# Substitutions in an antibody Fv directed at an archaeal Toprim domain protein

The starting design was an antibody Fv modelled against a Toprim domain-containing protein from a Candidatus Woesearchaeota archaeon. Its heavy chain lay across the target's first and last helices and C-terminal tail, with the light chain alongside.

Target: MLAANDLLRLINRLVVEQPLIIVEGKKDEASLKTLGLSNIVTLTKPLYAVVEDAARQAQIVVILTDLDSKGKELYGVLRNGLQRHGIKIDDGLRKFLLRNTPLRQIEGLATFVENLHPSD

Starting design: VH: QVQLQESGPGLVKPSETLSVTCTVSGGSVSSKYVWWGWIRQPPGKGLEWIGSIYNSDIPFYNPSLKSRVTISVDTSKNQFSLKLSSVTAADTAVYYCARTRQPGPGGPPPILRITFAHWGQGTLVTVSS VL: DIQMTQSPSTLSASVGDSVTITCRASQSINNYLAWYQQKPGKAPKLLIYKASTLQSGVPSRFSGSGSGTEFTLTISSLQPDDFATYYCQQSLTLLLTFGQGTKLEIK

Folding the sequences together gives this model.
Amino acid sequence: MLAANDLLRLINRLVVEQPLIIVEGKKDEASLKTLGLSNIVTLTKPLYAVVEDAARQAQIVVILTDLDSKGKELYGVLRNGLQRHGIKIDDGLRKFLLRNTPLRQIEGLATFVENLHPSD
Amino acid sequence: QVQLQESGPGLVKPSETLSVTCTVSGGSVSSKYVWWGWIRQPPGKGLEWIGSIYNSDIPFYNPSLKSRVTISVDTSKNQFSLKLSSVTAADTAVYYCARTRQPGPGGPPPILRITFAHWGQGTLVTVSS
Amino acid sequence: DIQMTQSPSTLSASVGDSVTITCRASQSINNYLAWYQQKPGKAPKLLIYKASTLQSGVPSRFSGSGSGTEFTLTISSLQPDDFATYYCQQSLTLLLTFGQGTKLEIK
């Protein structure tokens, strides 16, 4: 009950705010769109170019690269680049997933949410 | 056998706030594992989803309306309500409240797969000067 | 945003006919589609969810099929009570969308 509601509450806040979200690929984007998120960019350019494009259009960015070692490496590069441009990073959802779930691939987020059952 | 009944103002002036209330009987507005929804239908036109609320707490709204919409729950009266601000003639519609299927012996339905099995009768709200 | 498009907009048929109504999604929704029936002056009634699962109490002459982007509602051996407007709704996302409706008329 509490874990499922906490995750939905985090997702709802992002759906209301629709911040710019950076994901690795199209399958990740599709997963987030299932949840109602729509302001999404994928890593189709060199990382410096993704950072520059994001910095021109956003004050706050959510980074949802995968939660495995490779995705954490990408997160670090993107975070440092965006912070040099004065962009705030909203880590709420990423931290929740790392700390409270076994999910490591963002493409699986919508399915993970679908299979959650509030406890009785 | 949950039953839903809308009540609303009938007539609202442009720029004002439209308010409709759904009274729940034969069940609780605080039921676990269900979504409560608002759907509207302009006269002679199709259905438009307005928003849904889960566990009396977590609302999701139609993006085309989200800045104007609030869904709230009053557990003491066993009701949930819709407020739509800054209305125009385009907001004239029959307003329906609805709920998803009750959890059964096979367990709770998935959170994401919202389908409305229970509907109120609808109430017409006209926006006119 | 997932757009749902129904065809035809209006369909004429006689009692005893079999008819098919189509719903197309702008992107894949797997099998997460519902069908509703609405009679004039009445609330919609859920007929089918998950593309092909009949809601309790719905006659077996109603059937649904499809996956991905193309879905059909079939009504075999039409009864007088079946003349109504039919709506599809995607249930893949939390931001729900309905088709524009298909009116099924006598004749």
């Amino acid at each position: 009950m509490l874990a499922a509601n906490d995750l939905l509450r985090l997702i709802n806040r992002l759906v209301v705010e629709q911040p710019l979200i950076i994901v690795e690929g199209k399958k990740d984007e599709a997963s987030l769109k299932t949840l109602g998120l729509s302001n999404i960019v994928t890593l189709t350019k060199p990382l410096y170019a993704v950072v520059e494009d994001a910095a021109r259009q956003a004050q706050i960015v959510v980074i949802l690269t995968d939660l495995d070692s490779k995705g954490k490496e990408l997160y670090g590069v993107l975070r440092n680049g965006l912070q040099r441009h004065g962009i705030k990073i909203d880590d709420g959802l990423r931290k929740f997933l790392l700390r409270n779930t076994p999910l490591r691939q963002i493409e699986g987020l919508a399915t993970f949410v679908e299979n959650l059952h509030p406890s009785d | 056998q949950v039953q839903l009944q809308e009540s609303g103002p009938g007539l609202v002036k442009p720029s004002e706030t439209l308010s409709v209330t759904c009274t729940v009987s034969g069940g609780s507005v605080s039921s676990k594992y269900v979504w409560w929804g608002w759907i509207r239908q302009p006269p002679g036109k199709g259905l438009e989803w307005i928003g849904s609320i889960y566990n009396s707490d977590i609302p999701f709204y139609n993006p085309s309306l989200k800045s104007r919409v609030t869904i709230s729950v009053d557990t003491s009266k066993n009701q949930f309500s819709l407020k739509l601000s800054s209305v125009t003639a385009a907001d004239t519609a029959v307003y329906y409240c609805a709920r998803t299927r009750q959890p059964g012996p096979g367990g709770p339905p998935p959170i994401l797969r919202i389908t409305f099995a229970h509907w109120g009768q609808g109430t017409l709200v006209t926006v006119s000067s | 945003d997932i757009q749902m498009t129904q065809s035809p907009s209006t369909l004429s048929a006689s009692v005893g006919d079999s008819v098919t109504i189509t719903c197309r999604a702008s992107q894949s929704i797997n099998n997460y589609l519902a069908w509703y029936q609405q009679k004039p002056g009445k609330a919609p009634k859920l007929l089918i969810y998950k593309a092909s699962t009949l809601q309790s109490g719905v006659p077996s002459r109603f059937s649904g099929s499809g996956s991905g982007t193309e879905f059909t509602l079939t009504i075999s051996s039409l009864q007088p009570d079946d003349f109504a407007t039919y709506y599809c709704q995607q249930s893949l996302t939390l931001l729900l969308t309905f088709g524009q409706g298909t009116k099924l008329e006598i004749k």

With each chain numbered sequentially, heavy CDR-H2 met target Asn5, Leu8, Arg9 and Asn12, and CDR-H1 reached the tail. CDR-H3 and light Tyr32 converged on target Glu114, while CDR-L3 covered target Thr34 to Gly36. All structures and substitution effects were computational predictions, not measurements. Each design was compared with its parent, the best design up to that point.

## Heavy K32H

Heavy Lys32, in CDR-H1, grazed target Met1 and Asp120. In the K32H variant, predicted recognition of the target was essentially intact. Histidine rested against Met1, apparently too peripheral a contact to matter, and the parent was kept.

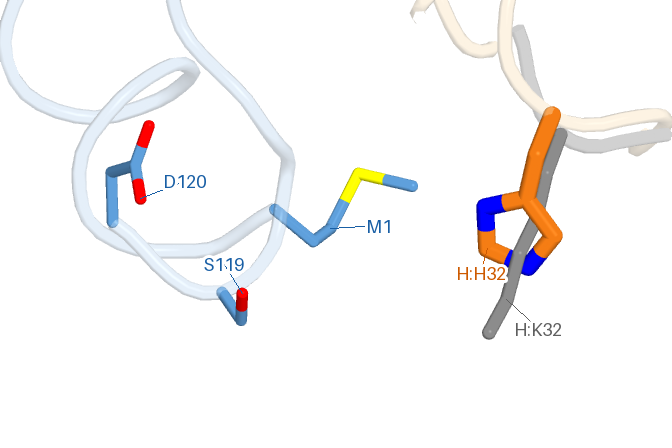
Heavy K32H near target Met1, Ser119 and Asp120, with the old side chain gray, the new one orange and target residues blue. The close-ups each come from a single predicted structure, whose polar contacts are dashed; only those that persist from model to model count as bonds in the text.

## Light T93S

Light Thr93, in CDR-L3, lay against target Thr34. With serine there, modelled binding rose sharply, and this design became the parent. Serine kept the contact, and light Leu94 gained one with target Leu35. Removing threonine's methyl group may have let the loop settle more closely.

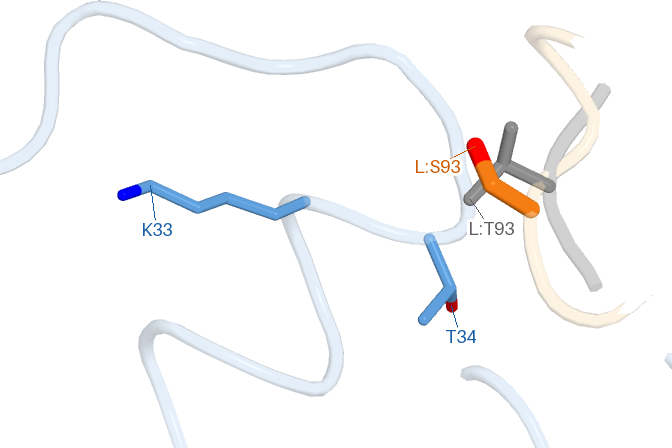
Light T93S beside target Lys33 and Thr34.

## Light L94V

Light Leu94 touched target Leu35 and formed a backbone-to-backbone hydrogen bond with target Thr34. Predicted affinity following L94V was roughly maintained, and the parent was retained. Valine preserved both interactions, suggesting that a shorter hydrophobic side chain sufficed.

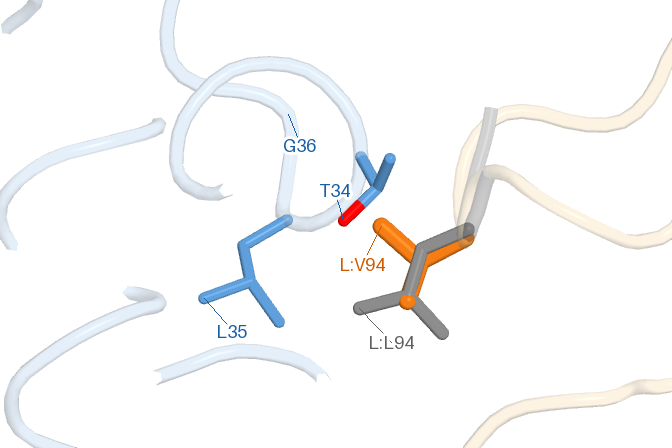
Light L94V with target Thr34, Leu35 and Gly36.

## Heavy Y33I+Y54D + light L94N

Heavy Tyr33 and Tyr54 both contacted target Pro118, the latter also reaching target Leu8, while light Leu94 engaged target Thr34 and Leu35. The combination was predicted to bind far more loosely than the parent and was discarded. No reliable pose emerged. Placing polar groups beside target leucines may have been costly, but no single substitution could be blamed.

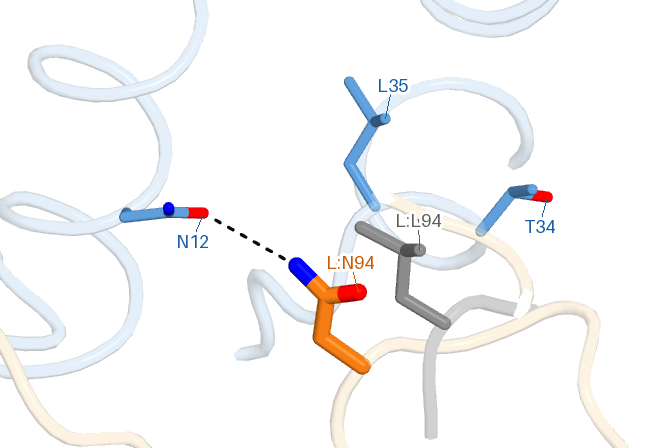
Light L94N with target Asn12, Thr34 and Leu35.

## Heavy D57V

Heavy Asp57, in CDR-H2, formed a salt bridge with target Arg9. Relative to the parent, D57V weakened the computed association and was not adopted. Valine only brushed the arginine, so the lost charge pair was the likely cause.

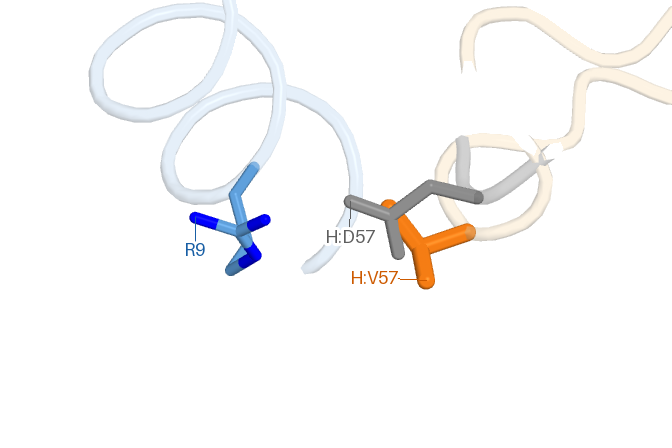
Heavy D57V opposite target Arg9.

## Light L92S

Light Leu92, in CDR-L3, leaned on target Thr34. The binder bearing L92S was expected to hold the target less well, so the parent stood. Serine scarcely reached Thr34, and heavy Ile58 lost contact with target Asn12. Leucine's bulk probably helped seat this edge of the interface.

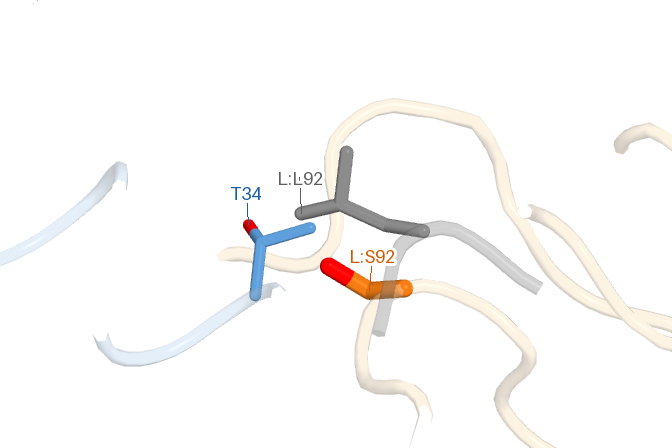
Light L92S next to target Thr34.

## Heavy F60M+L112K + light Y32N

Heavy Phe60 covered target Asn12 and Val15, and heavy Leu112 nestled among target Leu35, Ala110, Val113 and Glu114. Light Tyr32 hydrogen-bonded to that glutamate. In this variant, predicted recognition was much poorer, and the parent remained. The binder could not be placed with confidence. A lysine charge in a largely hydrophobic pocket was a plausible cause, though it was not tested alone.

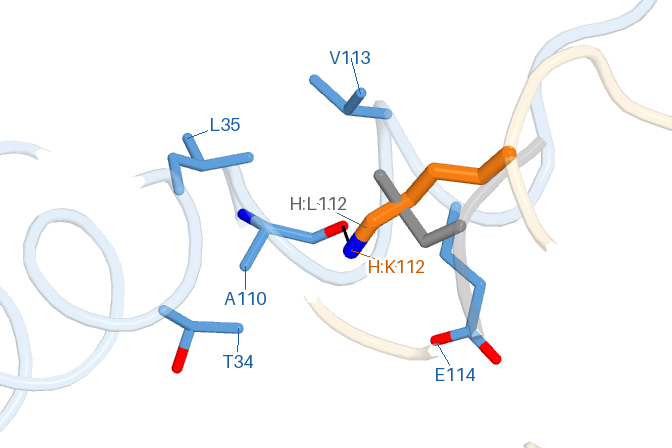
Heavy L112K with target Thr34, Leu35, Ala110, Val113 and Glu114.

## Heavy Y33S+I111P + light L94V

Heavy Tyr33 touched target Pro118, and light Leu94 engaged target Thr34 and Leu35. Heavy Ile111, in CDR-H3, contacted target Leu116 and shared a backbone hydrogen bond with target Glu114. When all three were replaced, modelled binding rose, giving a new parent.

Heavy Ser33 and light Val94 kept their predecessors' contacts. Heavy Pro111 gave up the backbone bond and lay against target Ala4, Val113 and Glu114. Heavy Lys32 gained a hydrogen bond to the target Asp120 backbone, and light Tyr32 added packing against Glu114. Because L94V alone had been neutral, the heavy substitutions probably mattered more, perhaps through proline stiffening the loop, but their effects were not separated.

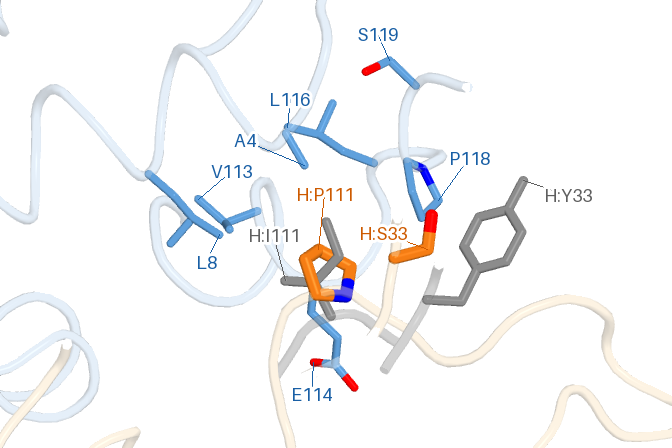
Heavy I111P and Y33S with target residues including Ala4, Val113, Glu114, Leu116 and Pro118.

## Heavy T100Q

Heavy Thr100, in CDR-H3, had no persistent target contact. Computed affinity after T100Q stayed near that of the parent, which was kept. Glutamine likewise found no partner. Heavy Tyr54 gained contact with target Asn5 while heavy Lys32 lost its bond to target Asp120, changes that may have offset each other.

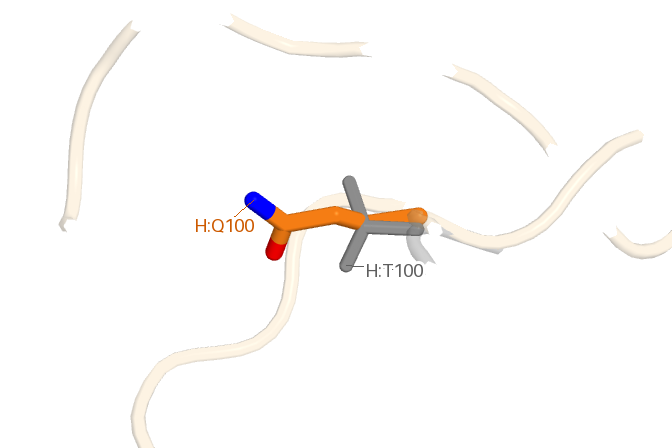
Heavy T100Q, with no target residue close enough to show.

## Heavy A117G

Heavy Ala117, near the base of CDR-H3, also lay outside the interface. A117G was predicted to bind more tightly than the parent and was carried forward. Glycine made no lasting contact itself, but heavy Ser33 gained a hydrogen bond to the target Ser119 backbone. Heavy Lys32 released target Asp120, and heavy Pro111 left target Val113. These exchanges did not clearly explain the gain, although added backbone freedom may have helped.

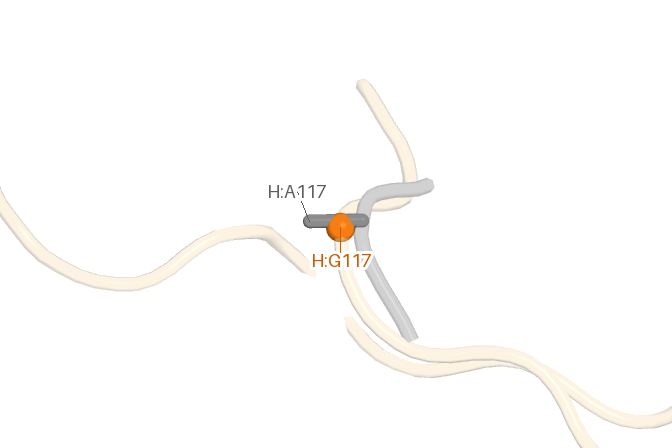
Heavy A117G, with no target residue within drawing range.

## Heavy S56L+G107E + light N31S

Heavy Ser56, heavy Gly107 and light Asn31 all lacked steady target contacts. Relative to the parent, replacing them greatly weakened the predicted association, and the design was dropped. The new residues also stayed clear of the target. Heavy Pro109 gained contact with target Pro118, but heavy Pro110 left target Glu114 and heavy Ser33 lost its bond to target Ser119, suggesting an indirect effect on loop shape.

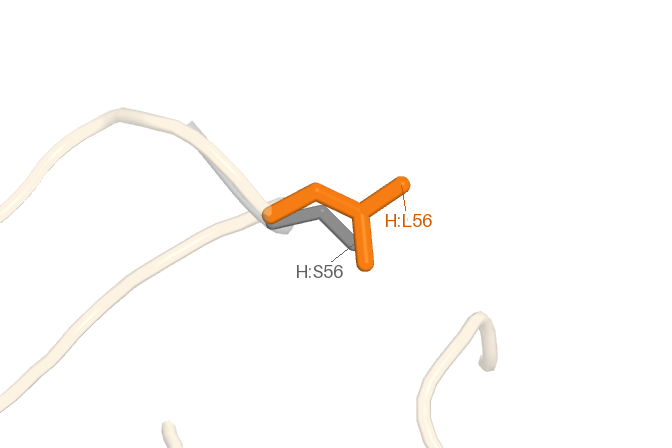
Heavy S56L, with no target residue near enough to appear.

## Heavy D57E

Heavy Asp57 still paired with target Arg9. The binder bearing D57E was expected to hold the target about as well as the parent, which was retained. Glutamate preserved the salt bridge and added a hydrogen bond to target Asn5. Taken with D57V, this suggested that charge mattered more than length.

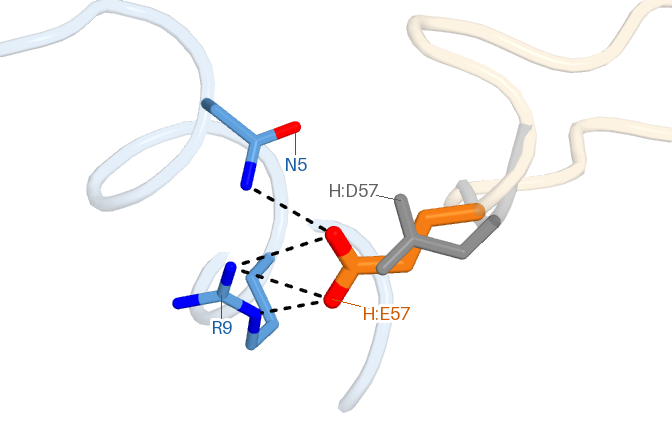
Heavy D57E with target Asn5 and Arg9.

## Heavy D57Y+P108M + light Y32L

Heavy Asp57 bridged to target Arg9, heavy Pro108 had no stable partner, and light Tyr32 both touched and hydrogen-bonded to target Glu114. Modelled recognition in this variant was far poorer, leaving the parent in place. The pose shifted, and none of the new residues steadily engaged the target. Heavy Ser33, heavy Pro111 and light Ser93 also lost contacts. Removing two polar anchors together probably contributed.

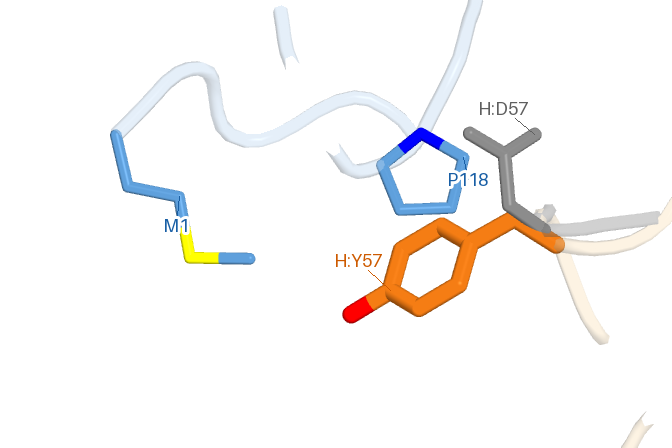
Heavy D57Y with target Met1 and Pro118, the parent superimposed on the variant's pose.

## Heavy S33R

Heavy Ser33 sat against target Pro118 and hydrogen-bonded to the target Ser119 backbone. With arginine there, predicted binding dropped, and the substitution was rejected. Both contacts disappeared, perhaps because the long, charged side chain could not reproduce serine's close approach to the tail.

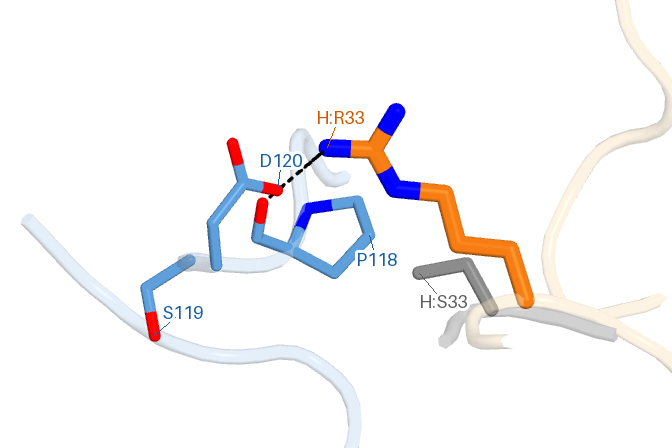
Heavy S33R near target Pro118, Ser119 and Asp120.

## Heavy Y33S+I111P+A117G + light T93S+L94V

The best design overall combined these retained substitutions. It had a confidently modelled interface and was predicted to bind far better than the starting design.

Final design: VH: QVQLQESGPGLVKPSETLSVTCTVSGGSVSSKSVWWGWIRQPPGKGLEWIGSIYNSDIPFYNPSLKSRVTISVDTSKNQFSLKLSSVTAADTAVYYCARTRQPGPGGPPPPLRITFGHWGQGTLVTVSS VL: DIQMTQSPSTLSASVGDSVTITCRASQSINNYLAWYQQKPGKAPKLLIYKASTLQSGVPSRFSGSGSGTEFTLTISSLQPDDFATYYCQQSLSVLLTFGQGTKLEIK

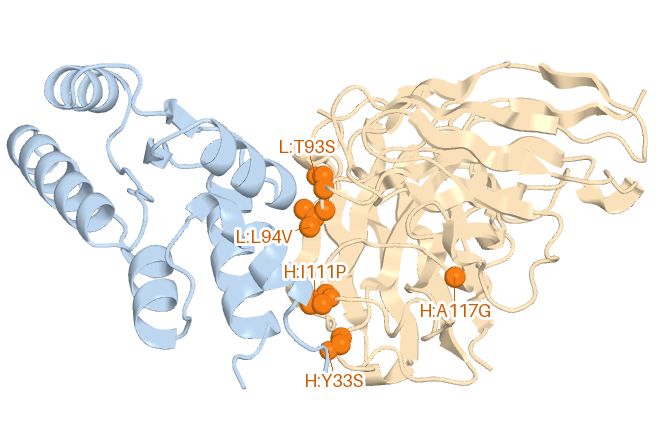
The final complex, with the target pale blue, the binder pale orange and side chains differing from the start as orange spheres.

The predictions favored an acidic residue at heavy 57 facing target Arg9, with hydrophobic or aromatic residues at heavy 54, 58 and 60 along the same helix. The best design also placed heavy Leu112 between target Leu35 and Val113, and held target Glu114 with heavy Arg113 and light Tyr32. Of these positions, only heavy 57 was varied alone.

Around target Thr34 and Leu35, the predictions favored leucine's bulk at light 92, a small serine at light 93, and leucine or valine at light 94. Heavy Ser33 and Pro111 were favored in combination, and heavy Gly117 helped without touching the target. They disfavored removing the charge at heavy 57, serine at light 92 and arginine at heavy 33. Combined substitutions also argued, less specifically, against polar replacements at hydrophobic contacts, losing light Tyr32, and treating noncontacting loop residues as free to change.